The residue to look at first on this target is an arginine on an exposed loop. A second arginine follows four positions later, with a phenylalanine and a proline directly after it. This is a patch that offers a binder positive charge and greasy surface side by side. The target is a DUF4258 domain-containing protein from Actinomycetes, and the binder is a 71-residue minibinder built from three helices. The structures and the effects on binding described here are all computed estimates, and none has been tested at the bench.

Target sequence: MKTIIHPRAFRHGLTEQQIRHAFATGVDTKRIRLRDADRFPPSWGIIGYDEGGRNIELVATPLANGDVLIFHARKLTKGFAREMREAKRL

Starting binder sequence: SEDEIADMEVEVEIILANVPVSRERAIEGLKKVLRALQRMLRSGRFSSSARRMIRSLASDVRREIASLERQ

A model of the two together, with the target as the first chain:
Amino acid sequence: MKTIIHPRAFRHGLTEQQIRHAFATGVDTKRIRLRDADRFPPSWGIIGYDEGGRNIELVATPLANGDVLIFHARKLTKGFAREMREAKRL
Amino acid sequence: SEDEIADMEVEVEIILANVPVSRERAIEGLKKVLRALQRMLRSGRFSSSARRMIRSLASDVRREIASLERQ
């Protein structure tokens, strides 16, 4: 199994090391964002942290071959944190 | 707010990641996002800098739709 980082995931200036560390430290890699439930299989919303302790939001999806594609990464936003909390309630 | 713009960017990214699942649903989803971004621009509730970000994202979305429709 490999973790693949889509080039678009770098748009907010995080390094590969920050993204990989945040993925490894994410406390709930199976948390699913509900905004796409009607169109596509759910994506994984993840909150982890980098080596400096900054919280990092990620969005990822499993691929058919068992790899994981990370396609969104940035410093945690309030909106993302709220969505992750609300998704748990559903 | 900037959270709304960030939310729209994630929506675009999720749709693009799912092109292999269904190109047609991806196009439909991107068109819905584009309409939402246009409504945000018309609303008058965003600063000049926020509107620039919305226009930039809308431009990206238009480009992706055109690319997908050519395939």
């Amino acid at each position: 199994m490999k973790t693949i980082i889509h080039p678009r995931a770098f748009r907010h200036g995080l390094t590969e090391q920050q993204i990989r560390h945040a993925f490894a430290t994410g406390v709930d890699t199976k948390r699913i964002r509900l905004r796409d439930a009607d169109r596509f299989p759910p994506s994984w919303g993840i909150i982890g942290y980098d080596e400096g302790g900054r919280n990092i939001e990620l969005v990822a999806t499993p691929l058919a071959n068992g790899d994981v594609l990370i396609f969104h990464a940035r410093k945690l936003t309030k909106g993302f944190a709220r969505e992750m909390r609300e998704a748990k309630r559903l | 707010s900037e959270d709304e713009i960030a939310d729209m960017e994630v929506e675009v990214e999720i749709i693009l990641a799912n092109v292999p699942v269904s190109r047609e649903r991806a196009i439909e989803g991107l068109k819905k996002v584009l309409r939402a971004l246009q409504r945000m621009l018309r609303s008058g509730r965003f600063s000049s800098s926020a509107r620039r970000m919305i226009r930039s994202l809308a431009s990206d979305v238009r480009r992706e739709i055109a690319s997908l429709e050519r395939q």

The arginine is the target's Arg35, followed by Arg39, Phe40 and Pro41. Arg8, Arg11 and His12 lie nearby, along with Phe71 and His72 on a strand. The binder meets them mostly with its first helix. Asp7 and Glu11 form salt bridges with Arg35, and Glu11 also reaches Arg39. Glu9 hydrogen-bonds to His12 and Glu13 to His72. Ile14 rests on Arg35 and Phe71, while Ile15, Asn18, Val21 and Arg25 (the last on helix 2) gather around Phe40. This is the first baseline.

With Ala6 to Ile, Glu13 to Lys, Leu16 to Ala and Lys32 to Tyr in place, binding is predicted to fall a long way, and the baseline stays. Glu13 had lain against Phe71 and His72, and Leu16 against Arg8. The model finds no reliable placement for the variant, so its new contacts can't be read. One likely factor is the lysine, which adds positive charge to a site already full of it.

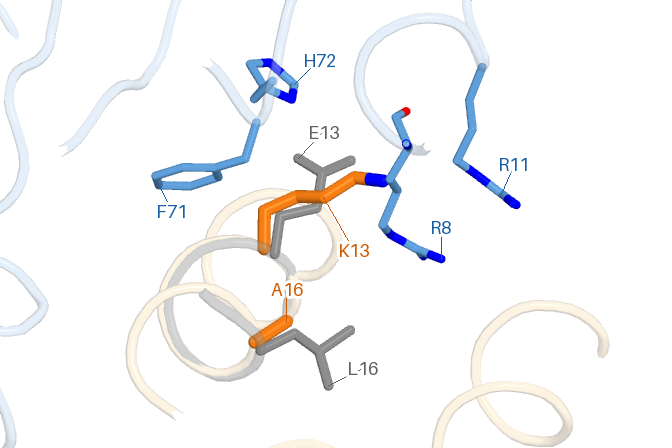
Glu13 to Lys and Leu16 to Ala on the binder, old side chains gray and new ones orange, near the target's Arg8, Arg11, Phe71 and His72 in blue, drawn on the earlier pose. In every panel, a dashed line is a polar contact in that particular model; the discussion ignores those that don't recur across predictions.

The next substitution set is Ile14 to Lys, Ile15 to Lys and Ala26 to Ile; its predicted standing is far below the baseline, which is kept. Ile14 had covered Arg35 and Phe71, and Ile15 had covered Phe40. Again no trustworthy pose emerges. Two lysines probably suit this spot badly, since they put charge where greasy side chains met aromatic rings.

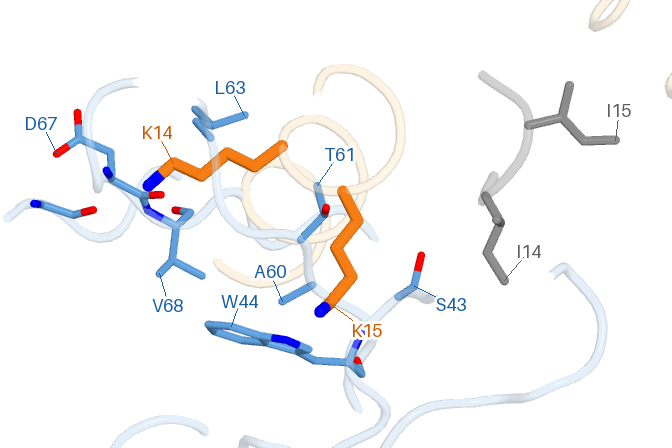
Ile14 to Lys and Ile15 to Lys on the binder, with the target's Ser43, Trp44, Thr61 and Leu63 among the residues drawn, on the earlier pose.

The Asp7 to Gln, Glu11 to Leu, Asn18 to Thr variant is predicted to be a much weaker binder than the baseline, which stands. Both acids that paired with Arg35 are gone, and Asn18's packing on Phe40 is put at risk. The model can't place this variant with confidence; losing two negative charges beside arginines is a plausible cause.

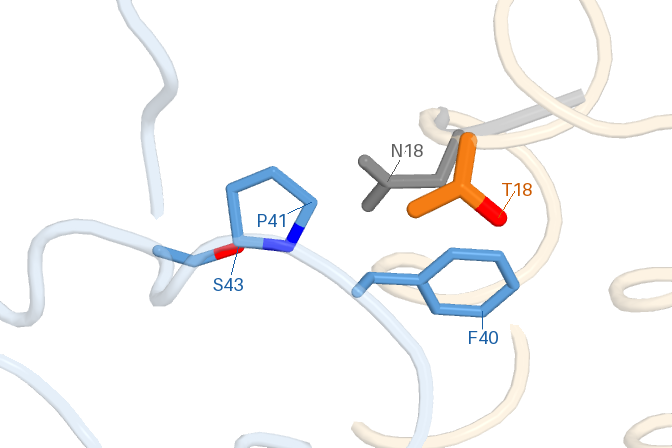
Asn18 to Thr on the binder, near the target's Phe40, Pro41 and Ser43, drawn on the earlier pose.

With Asp7 to Glu, Glu9 to Asp, Ile14 to Phe and Arg25 to Tyr in place, binding is expected to drop steeply, and nothing carries forward. The acids at 7 and 9 keep their charge, while 14 and 25 gain aromatic rings. No dependable pose results, and the contacts don't say which change is to blame.

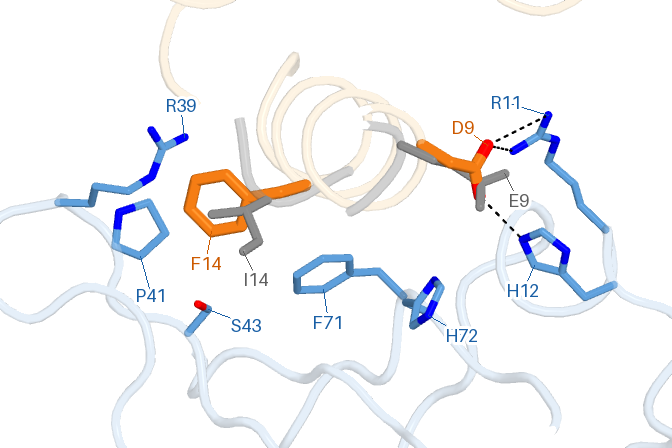
Ile14 to Phe and Glu9 to Asp on the binder, near the target's Arg11, His12, Arg39, Phe71 and His72.

Next is the pair Ile14 to Leu and Ile15 to Trp, with a predicted standing far under the baseline, which remains. Here the binder shifts on the target. Leu14 keeps Phe71 and gains Thr61 but loses Arg35, and Trp15 leaves Phe40 for Arg39. Val10, Ala17 and Val19 pick up contacts with Val59, His6 and Thr61, yet these don't rescue the prediction. The bulk of tryptophan may be what forces the shift.

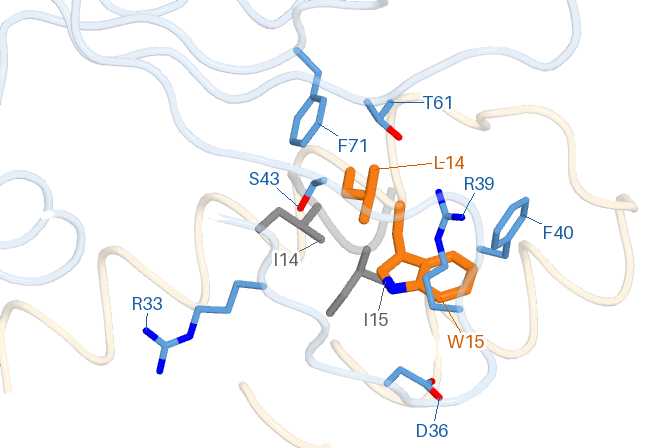
Ile14 to Leu and Ile15 to Trp on the binder, near the target's Arg39, Phe40, Thr61 and Phe71.

The Ala6 to Leu, Glu13 to Gln, Arg25 to Trp variant is computed to be a far weaker binder than the baseline, so the baseline holds. Glutamine is close to glutamate in size but carries no charge, which may matter with arginines nearby. The model offers no firm pose, and the two bulky changes could equally be responsible.

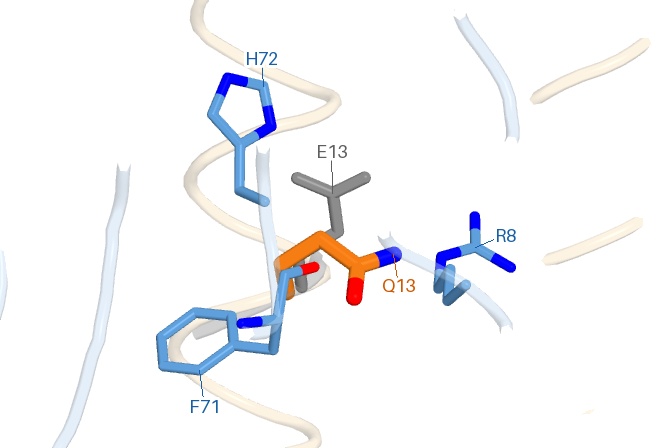
Glu13 to Gln on the binder, near the target's Arg8, Phe71 and His72, drawn on the earlier pose.

With Met8 to Leu, Asn18 to His, Val21 to Tyr and Ser49 to Arg in place, binding is predicted to rise, and all four changes carry forward into a new baseline. Asn18 and Val21 had both rested on Phe40. His18 now packs on Arg39 and Pro41, and its side chain hydrogen-bonds to the backbone of Pro41; Tyr21 packs on Pro41 too. Positions 8 and 49 have no steady contact before or after. The larger aromatic side chains probably cover the loop better, though the four changes aren't separated.

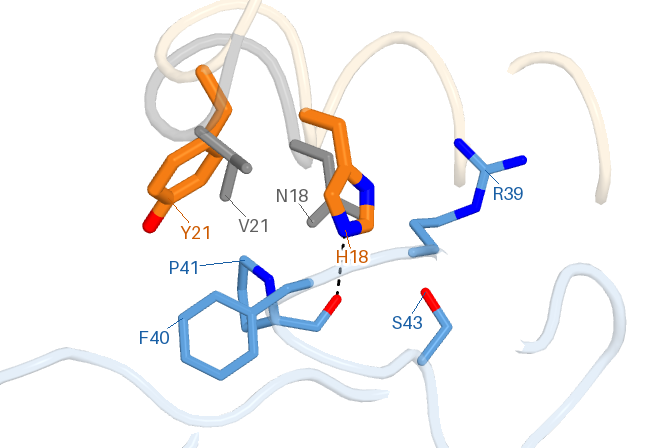
Asn18 to His and Val21 to Tyr on the binder, near the target's Arg39, Phe40, Pro41 and Ser43.

The following set, Ala6 to Val with Glu11 to Leu, has a predicted standing well beneath the baseline, which is kept. The binder adopts a different pose. Val6 now rests on Arg8, but Leu11 makes only marginal contact with Pro41, where Glu11 had held salt bridges to Arg35 and Arg39. Losing that charge pairing is the likeliest cost.

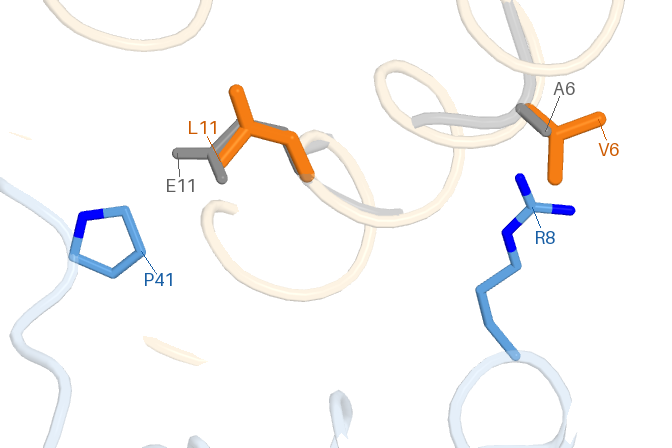
Glu11 to Leu and Ala6 to Val on the binder, near the target's Arg8 and Pro41, with the old binder laid onto the new pose.

The Val10 to Arg, Glu11 to Asn, Leu16 to Phe, Arg25 to Glu variant is modelled as a much weaker binder than the baseline, which stays. Val10 had packed on Arg35 and His72. An arginine there, together with the loss of Glu11's charge, probably sets positive against positive. No pose is reliable enough to show more.

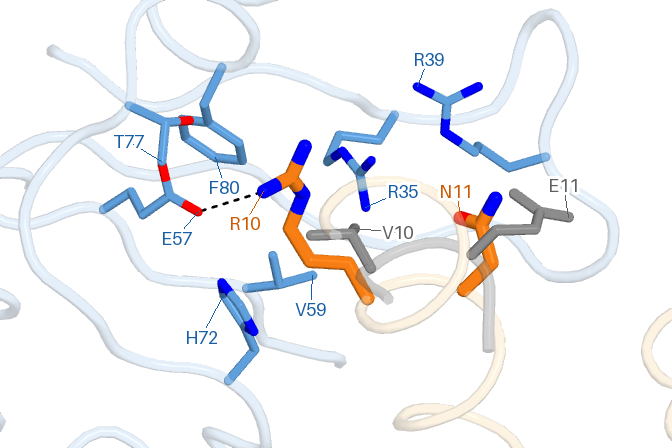
Val10 to Arg and Glu11 to Asn on the binder, near the target's Arg35, Arg39, Val59, His72 and Phe80.

With Asp7 to Gln, Glu9 to Leu and Glu13 to Lys in place, binding is forecast to fall heavily, and the baseline is unchanged. In that baseline, Asp7 pairs with Arg35, Glu9 with Arg74 and Glu13 with Arg8. All three acids disappear at once, one replaced by a positive charge, which may explain why no convincing pose is found.

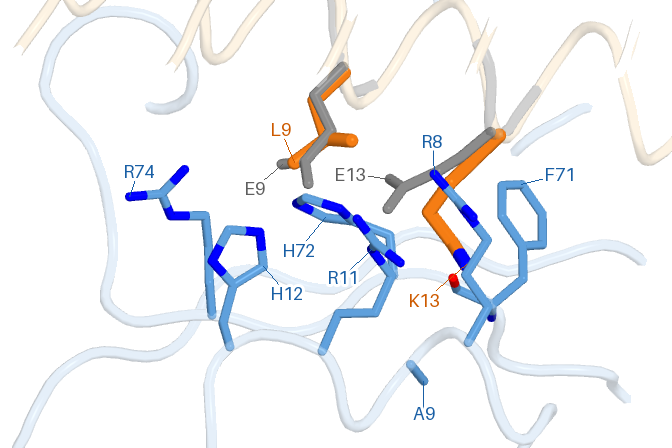
Glu13 to Lys and Glu9 to Leu on the binder, near the target's Arg8, Arg11, His12, His72 and Arg74, drawn on the earlier pose.

The set after that is Asp7 to Ser and Leu16 to Ile, with a predicted standing above the baseline; both carry forward. Ser7 gives up the salt bridge with Arg35 but still hydrogen-bonds to it, through backbone and side chain alike. Ile16 stays on Arg8, and Asp60 on helix 3 gains a salt bridge with that same arginine. Asp7 had also sat close to the target's Glu83, so relief from that repulsion may help.

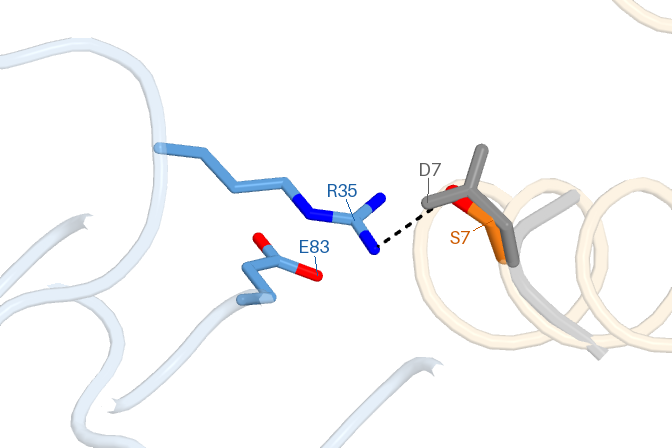
Asp7 to Ser on the binder, near the target's Arg35 and Glu83.

The Ala6 to Gly, Glu11 to Lys, Val12 to Ile, Glu64 to Arg variant is predicted to bind far more weakly than the baseline, which holds. The pose changes, and Lys11 finds no steady partner where Glu11 had paired with Arg35 and Arg39. Reversing the charge beside two arginines is a likely reason.

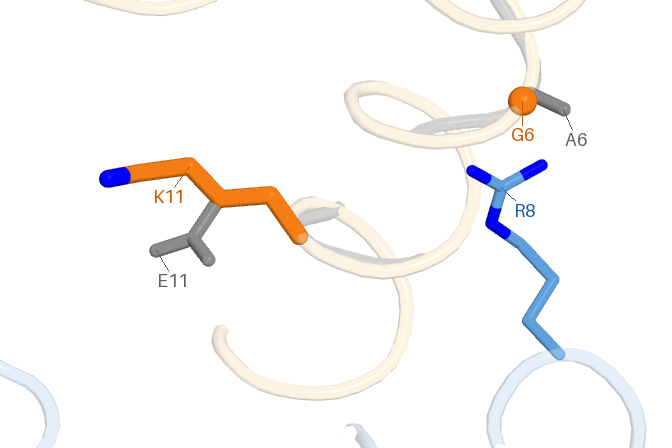
Glu11 to Lys and Ala6 to Gly on the binder, near the target's Arg8, with the old binder laid onto the new pose.

With Ile14 to Ala and Glu64 to Asp in place, binding is predicted to fall sharply, so neither is kept. Ile14 had touched Arg35, Arg39, Ser43 and Phe71; Ala14 keeps only Phe71. Asp64 gains a salt bridge with Arg8, but Asp3 loses its contacts with Gly79, and Ser7 its backbone hydrogen bond to Arg35. The smaller side chain at 14 probably leaves too little contact.

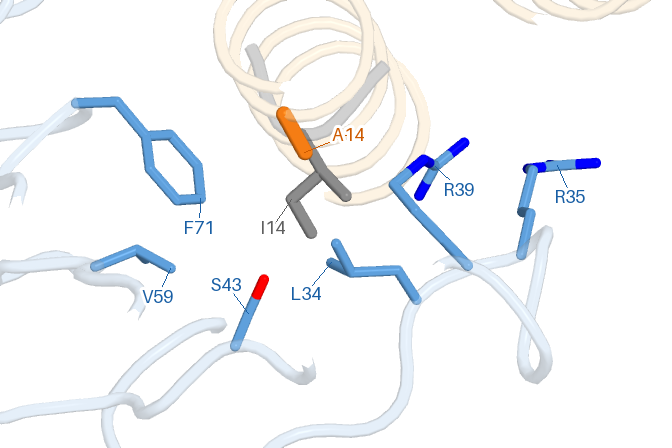
Ile14 to Ala on the binder, near the target's Arg35, Arg39, Ser43 and Phe71.

Then comes the set Asp3 to Trp, Ser7 to Asp, Glu13 to Met and Ile14 to Leu, whose predicted standing is far short of the baseline, and the baseline stays. Asp3 had paired with Arg82 and hydrogen-bonded to the backbone of Gly79. Taking the charge from 3 and 13 may be part of the trouble, but without a sound pose the four can't be told apart.

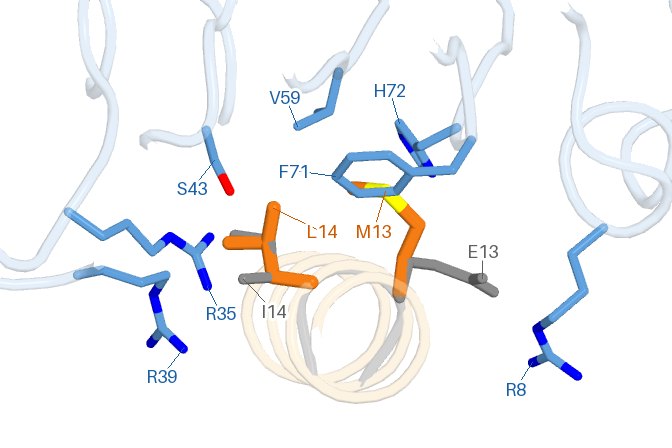
Ile14 to Leu and Glu13 to Met on the binder, near the target's Arg8, Arg35, Arg39, Phe71 and His72, drawn on the earlier pose.

The Ala6 to Glu, His18 to Asn variant is expected to be a much weaker binder than the baseline, which remains. Glu6 gains a salt bridge with Arg8. Asn18 packs on Phe40 and Pro41 and hydrogen-bonds to the backbone of Pro62 instead of Pro41. The pose shifts, costing Ser7's side-chain hydrogen bond to Arg35 and Ile14's packing on Arg39. Asparagine's smaller size may hold the loop less well.

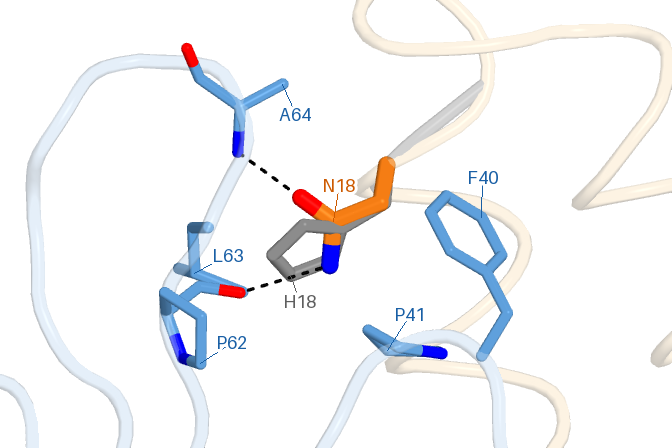
His18 to Asn on the binder, near the target's Phe40, Pro41, Pro62 and Leu63, with the old binder laid onto the new pose.

With Glu9 to Asp, Val10 to Leu and Glu13 to Asp in place, binding is predicted to rise, and all three join the baseline. Asp9 keeps its salt bridge with Arg11 and its hydrogen bond to His12 but lets go of Arg74. Leu10 still covers Arg35 and His72 and adds Val59 and Phe80. Asp13 pairs with Arg8 and Arg11 while staying on Phe71 and His72. Leucine's extra greasy surface is a reasonable part of the explanation, though the changes arrive together.

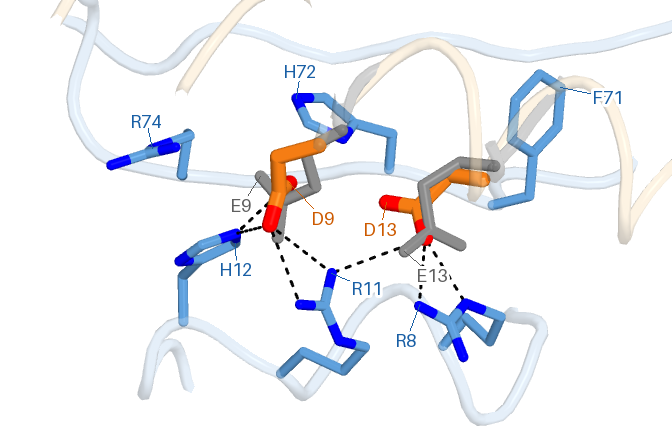
Glu13 to Asp and Glu9 to Asp on the binder, near the target's Arg8, Arg11, His12, His72 and Arg74.

The substitution set Leu10 to Ile, Ile14 to Ala, Asp60 to Val and Glu64 to Val has a predicted standing far below the baseline, which is retained. Ile10 loses Arg35 and Ala14 loses Arg39. On helix 3, both acids had formed salt bridges with Arg8, and the valines can't. Ser7's hydrogen bonds to Arg35 vanish as well. Lost charge and lost bulk both plausibly contribute.

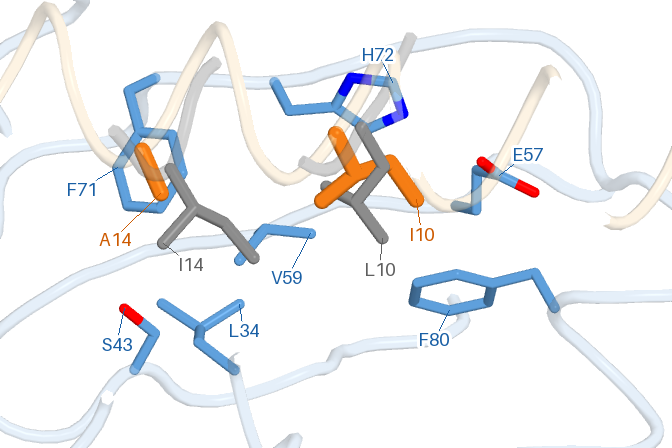
Leu10 to Ile and Ile14 to Ala on the binder, near the target's Val59, Phe71, His72 and Phe80.

The Asp13 to Ser, Ile16 to Ser, Tyr21 to Asn variant is predicted to be a far weaker binder than the baseline, which stands. Ser13 keeps a hydrogen bond to Arg8 and contact with Phe71 but has no charge to pair with Arg8 and Arg11. Ser16 and Asn21 make only slight contact where Ile16 and Tyr21 had packed on Arg8 and Pro41. Smaller, uncharged side chains probably give up too much here.

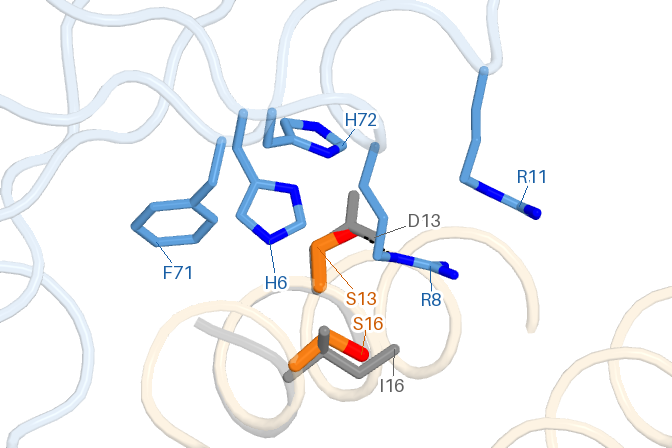
Asp13 to Ser and Ile16 to Ser on the binder, near the target's His6, Arg8, Arg11, Phe71 and His72.

The best design overall is therefore the baseline set by Glu9 to Asp, Val10 to Leu and Glu13 to Asp, and it is predicted to bind far better than the starting binder.

Final binder sequence: SEDEIASLDLEVDIIIAHVPYSRERAIEGLKKVLRALQRMLRSGRFSSRARRMIRSLASDVRREIASLERQ

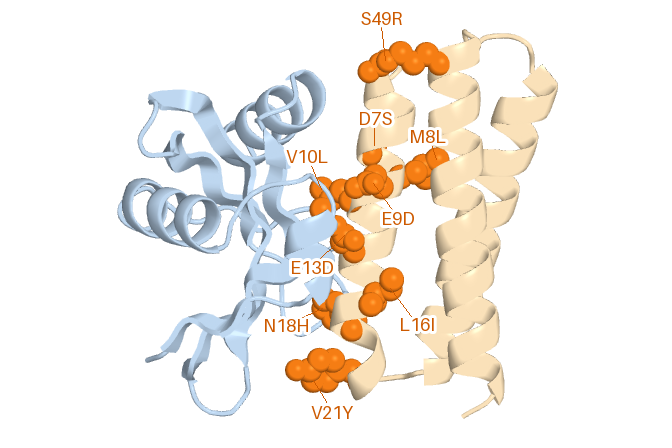
The whole final complex, target pale blue and binder pale orange, with the side chains that differ from the start shown as orange spheres.

What the predictions favor is a first helix that answers arginines with acids and covers the greasy patches between them. Position 11 wants its glutamate, facing Arg35 and Arg39: leucine, asparagine and lysine all appear only in sets that fall far. Position 13 wants an acid near Arg8 and Arg11, with aspartate in the best design, and position 9 holds aspartate there too. Position 7 does well with serine, which keeps hold of Arg35 without a charge near Glu83.

Position 14 wants isoleucine. Lysine, phenylalanine, leucine and alanine all sit in sets that fall far, and alanine's case is the clearest, since its only companion in one step was a mild acid swap. Leucine at 10, isoleucine at 16, histidine at 18 and tyrosine at 21 complete the favored surface. On helix 3, acids at 60 and 64 can support the site through Arg8.

The things to avoid are added positive charge on the contact face of helix 1, and small polar side chains where packing is needed. Replacing Ala6 is also a poor bet, as all five substitutes sit in sets that fall far. Most changes were tried in company, so these preferences are better treated as strong hints than as settled rules.